Shaping a nanobody against a 3'-5' exonuclease

The target is a 3'-5' exonuclease from the PVC group of bacteria, and the sequence used may represent just one domain of it.

Target sequence: MHSPAPLGLEAGARMFALALLLGSVRPGIAAPAFPEFPYPATEKVNRLTFTAFDTETTGFDPHGDRIVEIGAVRFSLGGEIVATNWLINPCRHIPRYLKSVHGITDEMVRNAPVFGEVYPCFLQFCKGTLLLAHNAGFDVSFINAELQRAGLTSPSLPVLDTLRIFRTWYPASPSHSLPSLVKWLRLPHGRFHRAGNDAYYVALIFRRYSAGQLESLRDLLSDAGERVLWISPQ

The binder is a nanobody of 115 residues, numbered sequentially along the chain, as is the target.

Starting nanobody: EVQLVESGGGLVQAGESLRLSCAASGSISNFWFLGWYRQPPGKQREGVAAIYLYDSERYAESVKGRFAISKANAKNTVYLQMNSLRPEDTAVYYCKVILGVDDYWGQGTQVTVSS

Backbone model:
């Protein structure tokens, strides 16, 4: 039994979470517990398994729009890459202009499961892994809005933003969009299904740098600017 | 109650630039979503650009590389820089913010791009 967090703890940042706590001027009321990061800072990155994920939506508004697809790629630094995706029935019309963006139409999702049916499968896929998303504020905001809307419980899951991480790792790149980084690093692309392409690119780029350069979780968190976002932050 | 006022619209020629502003009546540092939408003539409102928590940004595919969203927390203002404007960008532009569970919309500002 787990209740959604009542505050905007989606920020994930220690400074932002601390500012929220300090801004709460209700004496005698305990502040909501901040989720503890599930790994010690000394944990070796080569012992971790990661899940990169990506979401496609009916629009930009986490309150007014819905997720229509989740793509996910589970990987380790030296192991196999496992990819999957889920189409999701948003239970609403997908605006026509989004067809040219992600190619997902009302017909494609008409018979797909709804978010509440997909989310347990997503949780099982990423169990025991550290989550990554590129430009993660978008994806985390949408997942948390869907969880709240569906009344679903979820463990608190930390997410690292690979846009931040890749800016730290590749400062000379003219752009930190995933297609630009793949091209800049001369990595292969186009090997996975359309859904989850961004998650696959994250895995390739992440592994490219991590080989020989990254030792501990402390170093990874530092490269992420100490910014941790949370799915279901309480 | 949050009030939003858009400004900076106008008539321009294709290829020119405009900068839209959305001034909020309160602090925007507490908003979890700051977005620009547009409604072209005779069409439905569509999303253009948004800023999420941790300054994550998203853009409609039709405006990537040409438009840039930004904010100035000290001025409680959200901006949309629109470069290389095309006649297809002609629309009424609206800002939207989310505070907690509440959505707030501006009144809109007209942008007209002539060929």
């Amino acid at each position: 039994m787990h209740s959604p967090a009542p505050l905007g703890l989606e920020a994930g940042a220690r400074m932002f979470a601390l500012a929220l706590l300090l801004g709460s001027v209700r004496p005698g009321i305990a502040a909501p517990a901040f989720p503890e990061f599930p790994y010690p800072a000394t944990e070796k990155v080569n012992r971790l398994t990661f899940t990169a994920f990506d979401t496609e939506t009916t629009g930009f508004d986490p309150h007014g729009d819905r997720i229509v697809e989740i793509g996910a790629v589970r990987f380790s630094l030296g192991g196999e890459i496992v990819a999957t995706n889920w189409l999701i029935n948003p239970c609403r019309h997908i605006p026509r202009y989004l067809k040219s963006v992600h190619g997902i139409t009302d017909e494609m999702v008409r018979n797909a499961p709804v978010f509440g049916e997909v989310y347990p499968c997503f949780l099982q896929f990423c169990k025991g892994t550290l989550l990554l998303a590129h430009n993660a504020g978008f994806d985390v905001s949408f997942i948390n809005a869907e969880l709240q809307r569906a009344g679903l419980t979820s463990p608190s899951l930390p997410v690292l933003d690979t846009l931040r991480i890749f800016r730290t790792w590749y400062p000379a790149s003219p752009s930190h969009s995933l297609p630009s980084l793949v091209k800049w690093l001369r990595l292969p692309h186009g090997r996975f299904h359309r859904a989850g392409n961004d998650a696959y690119y994250v895995a390739l780029i992440f592994r490219r740098y991590s080989a020989g350069q990254l030792e501990s979780l402390r170093d990874l968190l530092s490269d992420a600017g100490e910014r941790v976002l949370w799915i279901s932050p309480q | 109650e949050v009030q939003l006022v858009e400004s900076g619209g106008g008539l321009v020629q294709a290829g020119e630039s405009l900068r839209l502003s959305c001034a909020a009546s309160g602090s925007i540092s507490n908003f979890w979503f700051l977005g620009w939408y547009r409604q072209p003539p005779g069409k439905q409102r569509e999303g253009v650009a948004a800023i999420y928590l941790y300054d994550s940004e998203r853009y409609a595919e039709s405006v990537k590389g040409r438009f840039a969203i930004s904010k100035a927390n000290a001025k409680n203002t959200v901006y949309l820089q629109m470069n290389s404007l095309r006649p297809e960008d002609t629309a009424v532009y609206y800002c939207k913010v989310i505070l907690g569970v509440d959505d707030y919309w501006g009144q809109g500002t007209q942008v007209t791009v002539s060929s």

The site includes a target loop running through Phe60, Asp61, Pro62 and His63, and a helical surface following Asn135 that carries Gly137, Phe138, Val140, Ser141 and Gln148. Arg164, Arg227 and Leu229 also belong to it. All structures and binding outcomes here are computational estimates, and none has been measured. Each variant is compared with the reference, the best design up to that point, which is initially the starting nanobody.

What happens if the binder's aspartate 103 changes to threonine? The substitution is predicted to impair binding. Asp103, in CDR3, sits near the target's Asp61, so removing a like charge might seem helpful. Yet the variant has no reliable pose, and the contacts do not explain why. The reference keeps its aspartate.

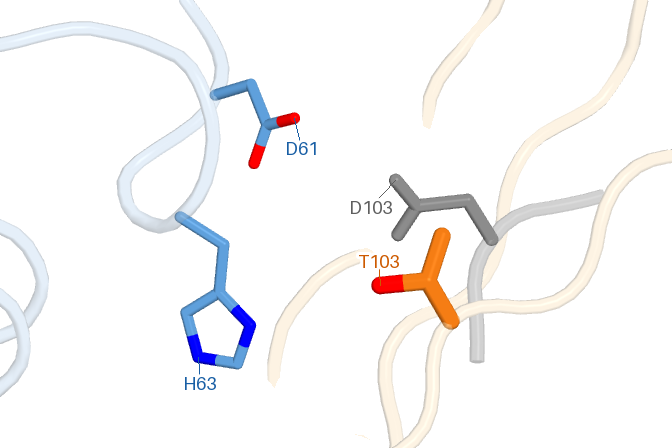
Aspartate 103 to threonine near target Asp61 and His63, with the old side chain gray, the new one orange and target residues blue. The close-ups each come from a single predicted structure, whose polar contacts are dashed; the description keeps to bonds found in a majority of the models.

What about lysine 96 to histidine, also in CDR3? This variant is a poorer predicted binder. The binder's Lys96 forms a salt bridge with the target's Asp61, whereas the histidine variant cannot be placed with confidence. Histidine is shorter and mostly uncharged at neutral pH, so it probably cannot sustain that pairing. Lysine stays.

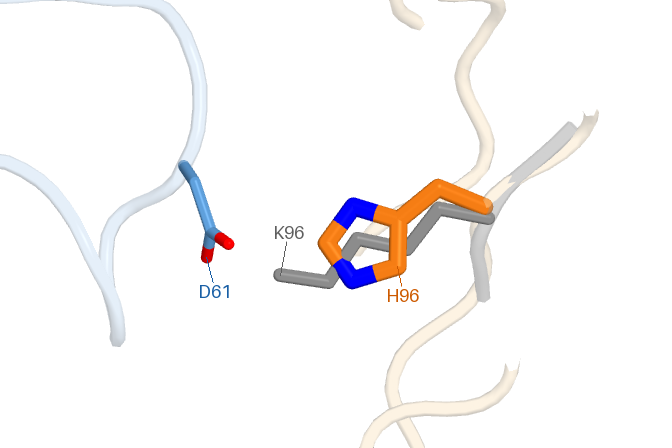
Lysine 96 to histidine beside target Asp61, with the variant laid onto the reference pose.

How does the binder respond to changing tyrosine 52 to isoleucine? The change is predicted to weaken binding. Tyr52, in CDR2, hydrogen bonds to the backbone of the target's Phe60 and rests against Phe60, Pro62, Gly137 and Phe138, joining loop to helix. Isoleucine has neither the broad ring nor the hydroxyl, which may be why no dependable pose emerges. The reference is unchanged.

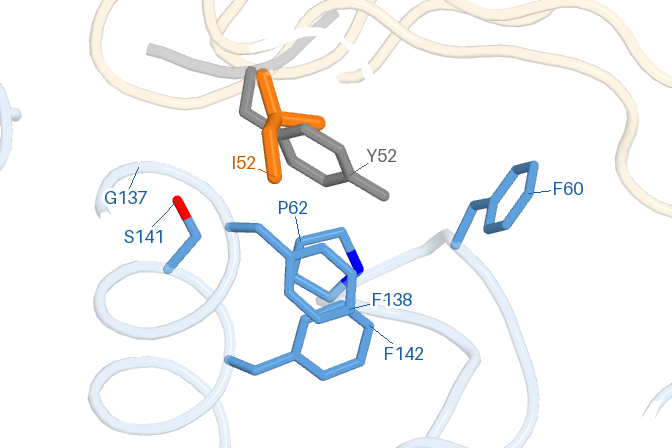
Tyrosine 52 to isoleucine, overlaid on the reference pose among target Phe60, Pro62, Gly137 and Phe138.

And tyrosine 52 to leucine? This too is predicted to impair binding, leaving the pose uncertain. Leucine branches differently from isoleucine but shares its lack of a ring and a hydrogen-bonding group. Hydrophobic character alone seems insufficient here, and tyrosine is retained.

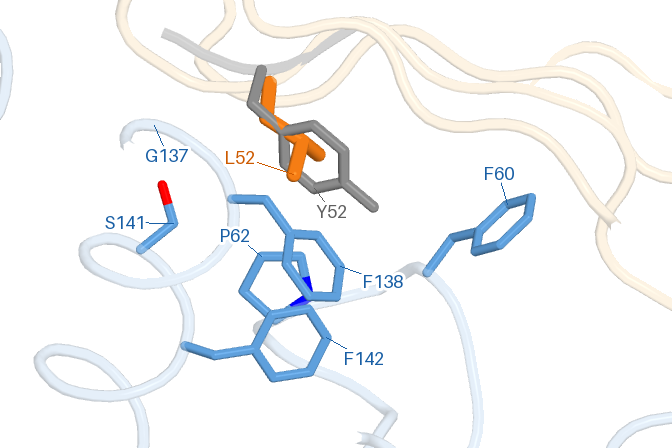
Tyrosine 52 to leucine, overlaid on the reference pose near target Phe60, Pro62, Gly137 and Phe138.

What follows from changing the neighboring leucine 53 to serine? The result is a poorer predicted binder. Leu53 only grazes the target's Gly137, yet the serine variant has no trustworthy pose. So faint a contact hardly explains this, although a hydrophobic side chain might help support the CDR2 loop. The serine is dropped.

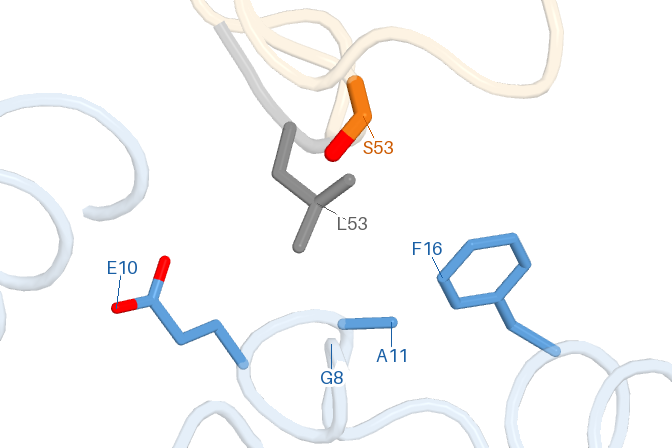
Leucine 53 to serine, laid onto the reference pose, with target Gly8, Glu10, Ala11 and Phe16 drawn.

What does leucine 34 to alanine do in CDR1? It is predicted to strengthen binding greatly, and the variant becomes the reference. Neither side chain makes a lasting contact with the target, but the pose shifts. The binder's Trp32 now lies against the target's Pro62, His63 and Ser141. Its Phe33 and Tyr52 lose their packing with Phe60, and its Asp103 is no longer close to the like charge of Asp61. The effect is presumably indirect, with a smaller residue letting CDR1 settle differently.

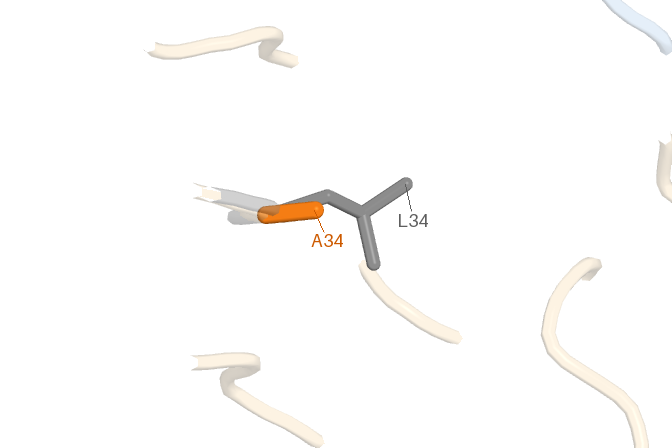
Leucine 34 to alanine, with the old binder laid onto the new pose and no target residue close enough to draw.

Suppose we combine tryptophan 32 to threonine, aspartate 55 to asparagine, serine 56 to arginine and lysine 96 to glutamate? This variant is a far poorer predicted binder, with no reliable pose, and is set aside. In the reference, Trp32 covers the target's Pro62, His63 and Ser141, while Asp55 has no steady partner. Ser56 hydrogen bonds to the target's Asn135 and the Gly137 backbone, where arginine may be too bulky. Glutamate at 96 would replace the salt bridge to Asp61 with two facing negative charges. Several causes are plausible, and none can be singled out.

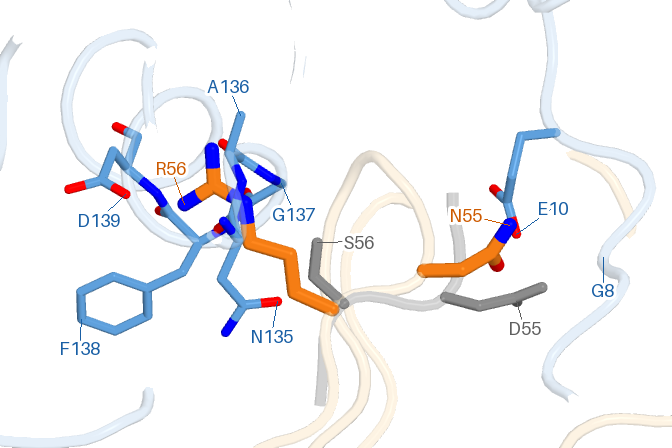
Serine 56 to arginine and aspartate 55 to asparagine, overlaid on the reference pose near target Asn135, Gly137, Phe138 and Asp139.

Does changing valine 101 to leucine in CDR3 make a difference? Predicted binding stays about the same. The pose shifts, but leucine leans on the target's Gln148 just as valine does. A larger hydrocarbon apparently offers little to this polar partner, and the reference keeps valine.

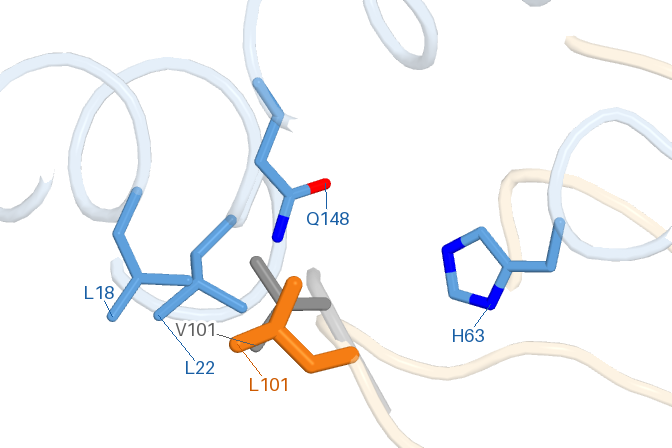
Valine 101 to leucine, shown with target His63, Gln148, Leu18 and Leu22.

What of valine 101 to asparagine? This substitution is predicted to improve binding, and it enters the reference. The pose shifts again, and simple packing against the target's Gln148 gives way to a hydrogen bond. Both side chains end in amides that can donate and accept such bonds, a likely reason asparagine suits this spot.

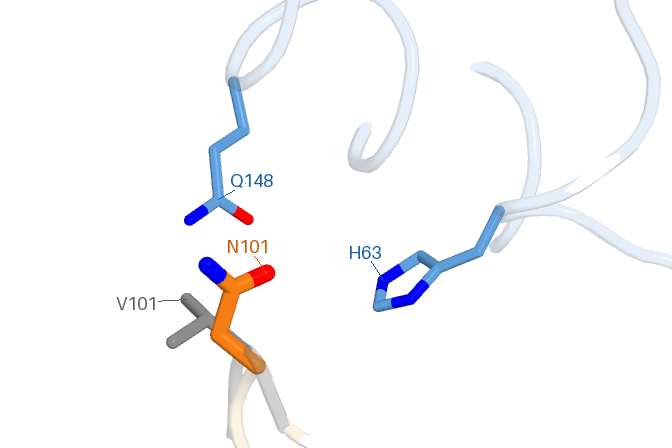
Valine 101 to asparagine beside target His63 and Gln148.

How does a variant fare with tyrosine 52 to aspartate, tyrosine 54 to arginine, serine 56 to phenylalanine and isoleucine 98 to arginine? It is predicted to weaken binding severely, and is not kept. No pose can be trusted, so only the old contacts guide us. Tyr52 links the target's loop and helix, Tyr54 lies against Arg227 and Leu229, Ser56 bonds to Asn135 and Gly137, and Ile98 touches His63. Arginine at 54 could repel Arg227, and phenylalanine at 56 could crowd the helix, but the blame cannot be apportioned.

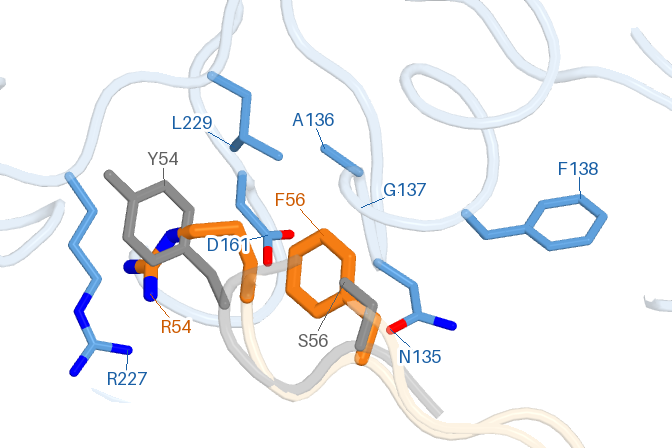
Tyrosine 54 to arginine and serine 56 to phenylalanine, overlaid on the reference pose near target Asn135, Gly137, Arg227 and Leu229.

What if asparagine 101 changes to alanine? This is predicted to impair binding, so asparagine stays. The hydrogen bond to the target's Gln148 disappears, and alanine merely brushes His63. Together with valine and leucine, this suggests that a polar group able to reach Gln148 is useful in this pose.

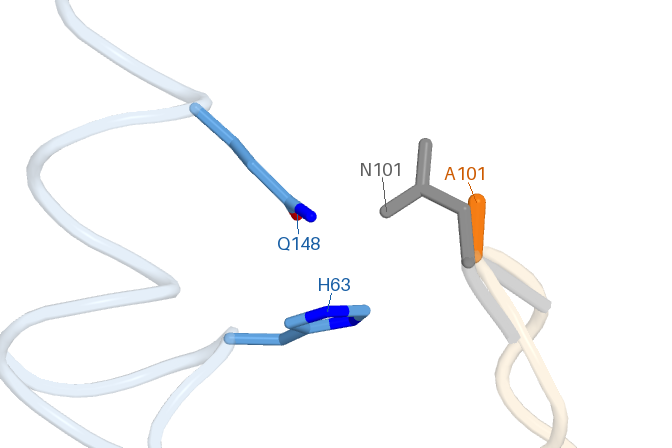
Asparagine 101 to alanine near target His63 and Gln148.

Now consider tyrosine 54 to glycine: what is its effect? The variant is a much better predicted binder and takes over as the reference. Tyrosine packs against the target's Arg227 and Leu229, which glycine scarcely reaches. Meanwhile, the binder's Asp55 gains a salt bridge with Arg227 and its Leu53 meets Ser141, although Asn101 loses its bond to Gln148. Removing the ring, or freeing the backbone, may let CDR2 place its neighboring side chains more favorably. A residue that touches the target is not necessarily the best one for its position.

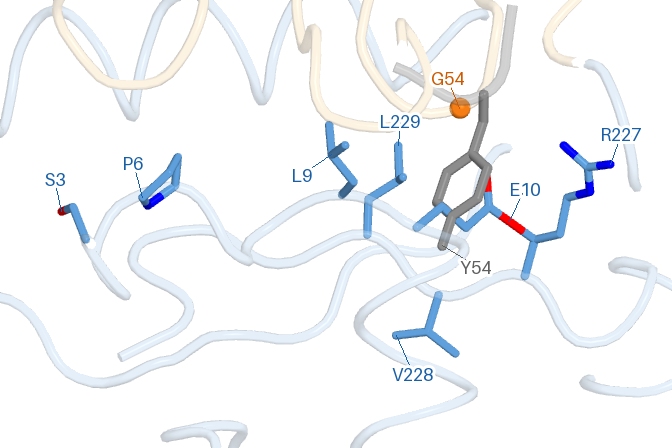
Tyrosine 54 to glycine, with target residues including Arg227, Val228 and Leu229.

Where does serine 56 to alanine leave us? Predicted binding is essentially unchanged, and serine remains. Alanine gives up the hydrogen bonds to the target's Asn135 and Gly137 but still nestles against both. A close fit may therefore matter more than the hydroxyl. That agrees with the variants carrying arginine or phenylalanine here, though their other substitutions prevent a firm conclusion.

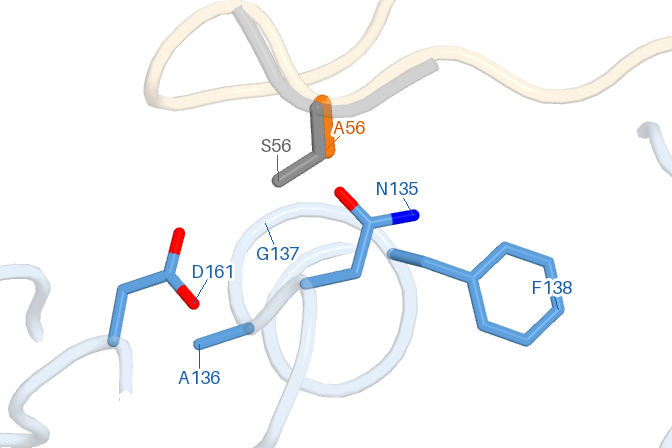
Serine 56 to alanine beside target Asn135, Ala136, Gly137 and Phe138.

What comes of leucine 53 to isoleucine? It makes no appreciable difference to predicted binding, so the reference stands. The side chain trades contact with the target's Ser141 for Gly137, and the binder's Asn101 regains its bond to Gln148. Either hydrophobic residue seems acceptable, and restoring a hydrogen bond does not guarantee a net gain.

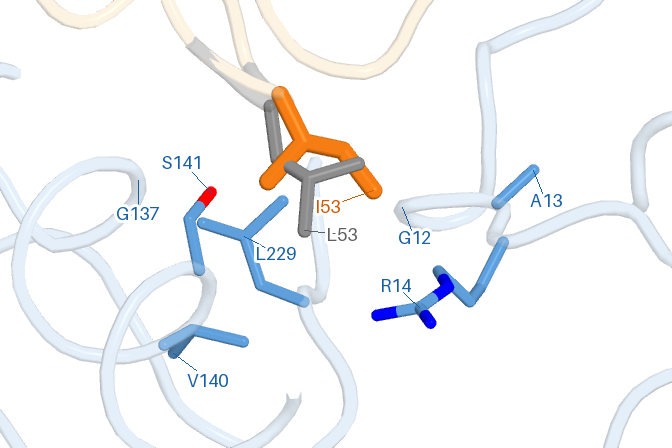
Leucine 53 to isoleucine, with target residues including Gly137, Val140 and Ser141.

What happens when tryptophan 32 to glutamine, leucine 53 to isoleucine, glutamate 57 to phenylalanine and arginine 58 to lysine come together? The combination is predicted to strengthen binding, and all four enter the reference. Gln32 only skims the target's Ser141, giving up tryptophan's wider contact. Ile53 rests on Gly137 and Val140 instead of Ser141. Phe57 preserves the hydrogen bond to Asn135, which comes from its backbone, and Lys58 reaches Phe60 as well as Phe138. The binder's Asn101 bonds to Gln148 again, while its Tyr37 loses a hydrogen bond to Asp61. Isoleucine alone makes little difference, so the gain probably involves the other substitutions, but none can be credited individually.

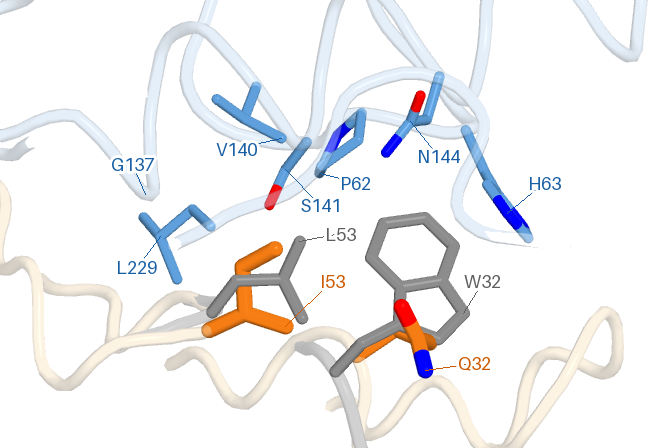
Leucine 53 to isoleucine and tryptophan 32 to glutamine, near target Pro62, His63, Gly137, Val140 and Ser141.

How does tyrosine 52 to leucine behave in this background? It is predicted to weaken binding, and tyrosine is kept. This time there is a pose to inspect. Leucine holds on to the target's Pro62 but loses Phe60, Gly137 and Phe138, along with the backbone hydrogen bond. The binder's Tyr37 gains packing and a hydrogen bond with Asp61, apparently too little to compensate.

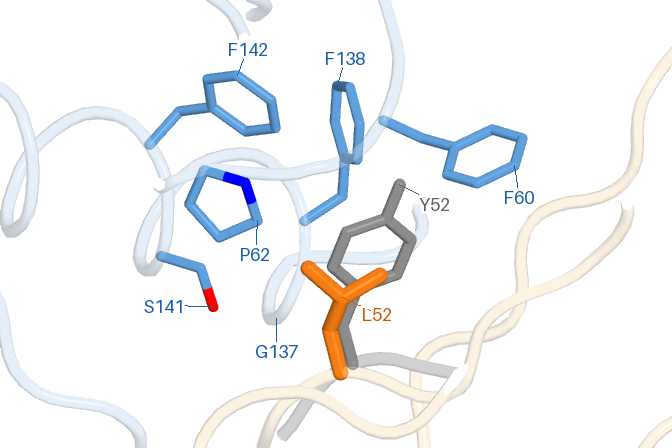
Tyrosine 52 to leucine among target Phe60, Pro62, Gly137 and Phe138.

The best design overall carries Gln32, Ala34, Ile53, Gly54, Phe57, Lys58 and Asn101. It is a far better predicted binder than the starting nanobody, and its interface is modelled with confidence.

Final nanobody: EVQLVESGGGLVQAGESLRLSCAASGSISNFQFAGWYRQPPGKQREGVAAIYIGDSFKYAESVKGRFAISKANAKNTVYLQMNSLRPEDTAVYYCKVILGNDDYWGQGTQVTVSS

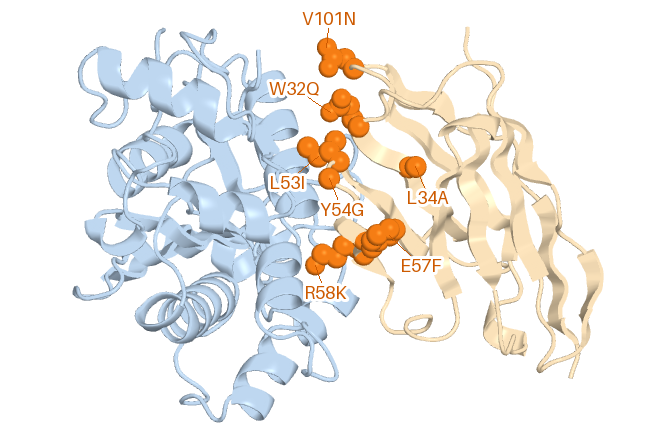
The final complex, with the target pale blue, the binder pale orange and side chains that differ from the start as orange spheres.

What, then, does this target want? The predictions favor tyrosine at binder position 52, spanning the target's Phe60, Pro62, Gly137 and Phe138, and lysine at 96, paired with Asp61. Around these, the binder's Phe33 covers Asp61 and Pro62, Lys58 meets the two phenylalanines, and Ile98 and Asp103 engage His63, the aspartate through a hydrogen bond. Along the helix, the predictions favor a branched hydrophobic residue at 53, a small one at 56 and, more modestly, asparagine at 101 facing Gln148. They also favor alanine at 34 and glycine at 54, beside an Asp55 that forms salt bridges with the target's Arg164 and Arg227 in the final model. They argue against aliphatic replacements at 52, serine at 53, histidine at 96 and threonine at 103, and, less certainly, against bulk at 56 or a negative charge at 96.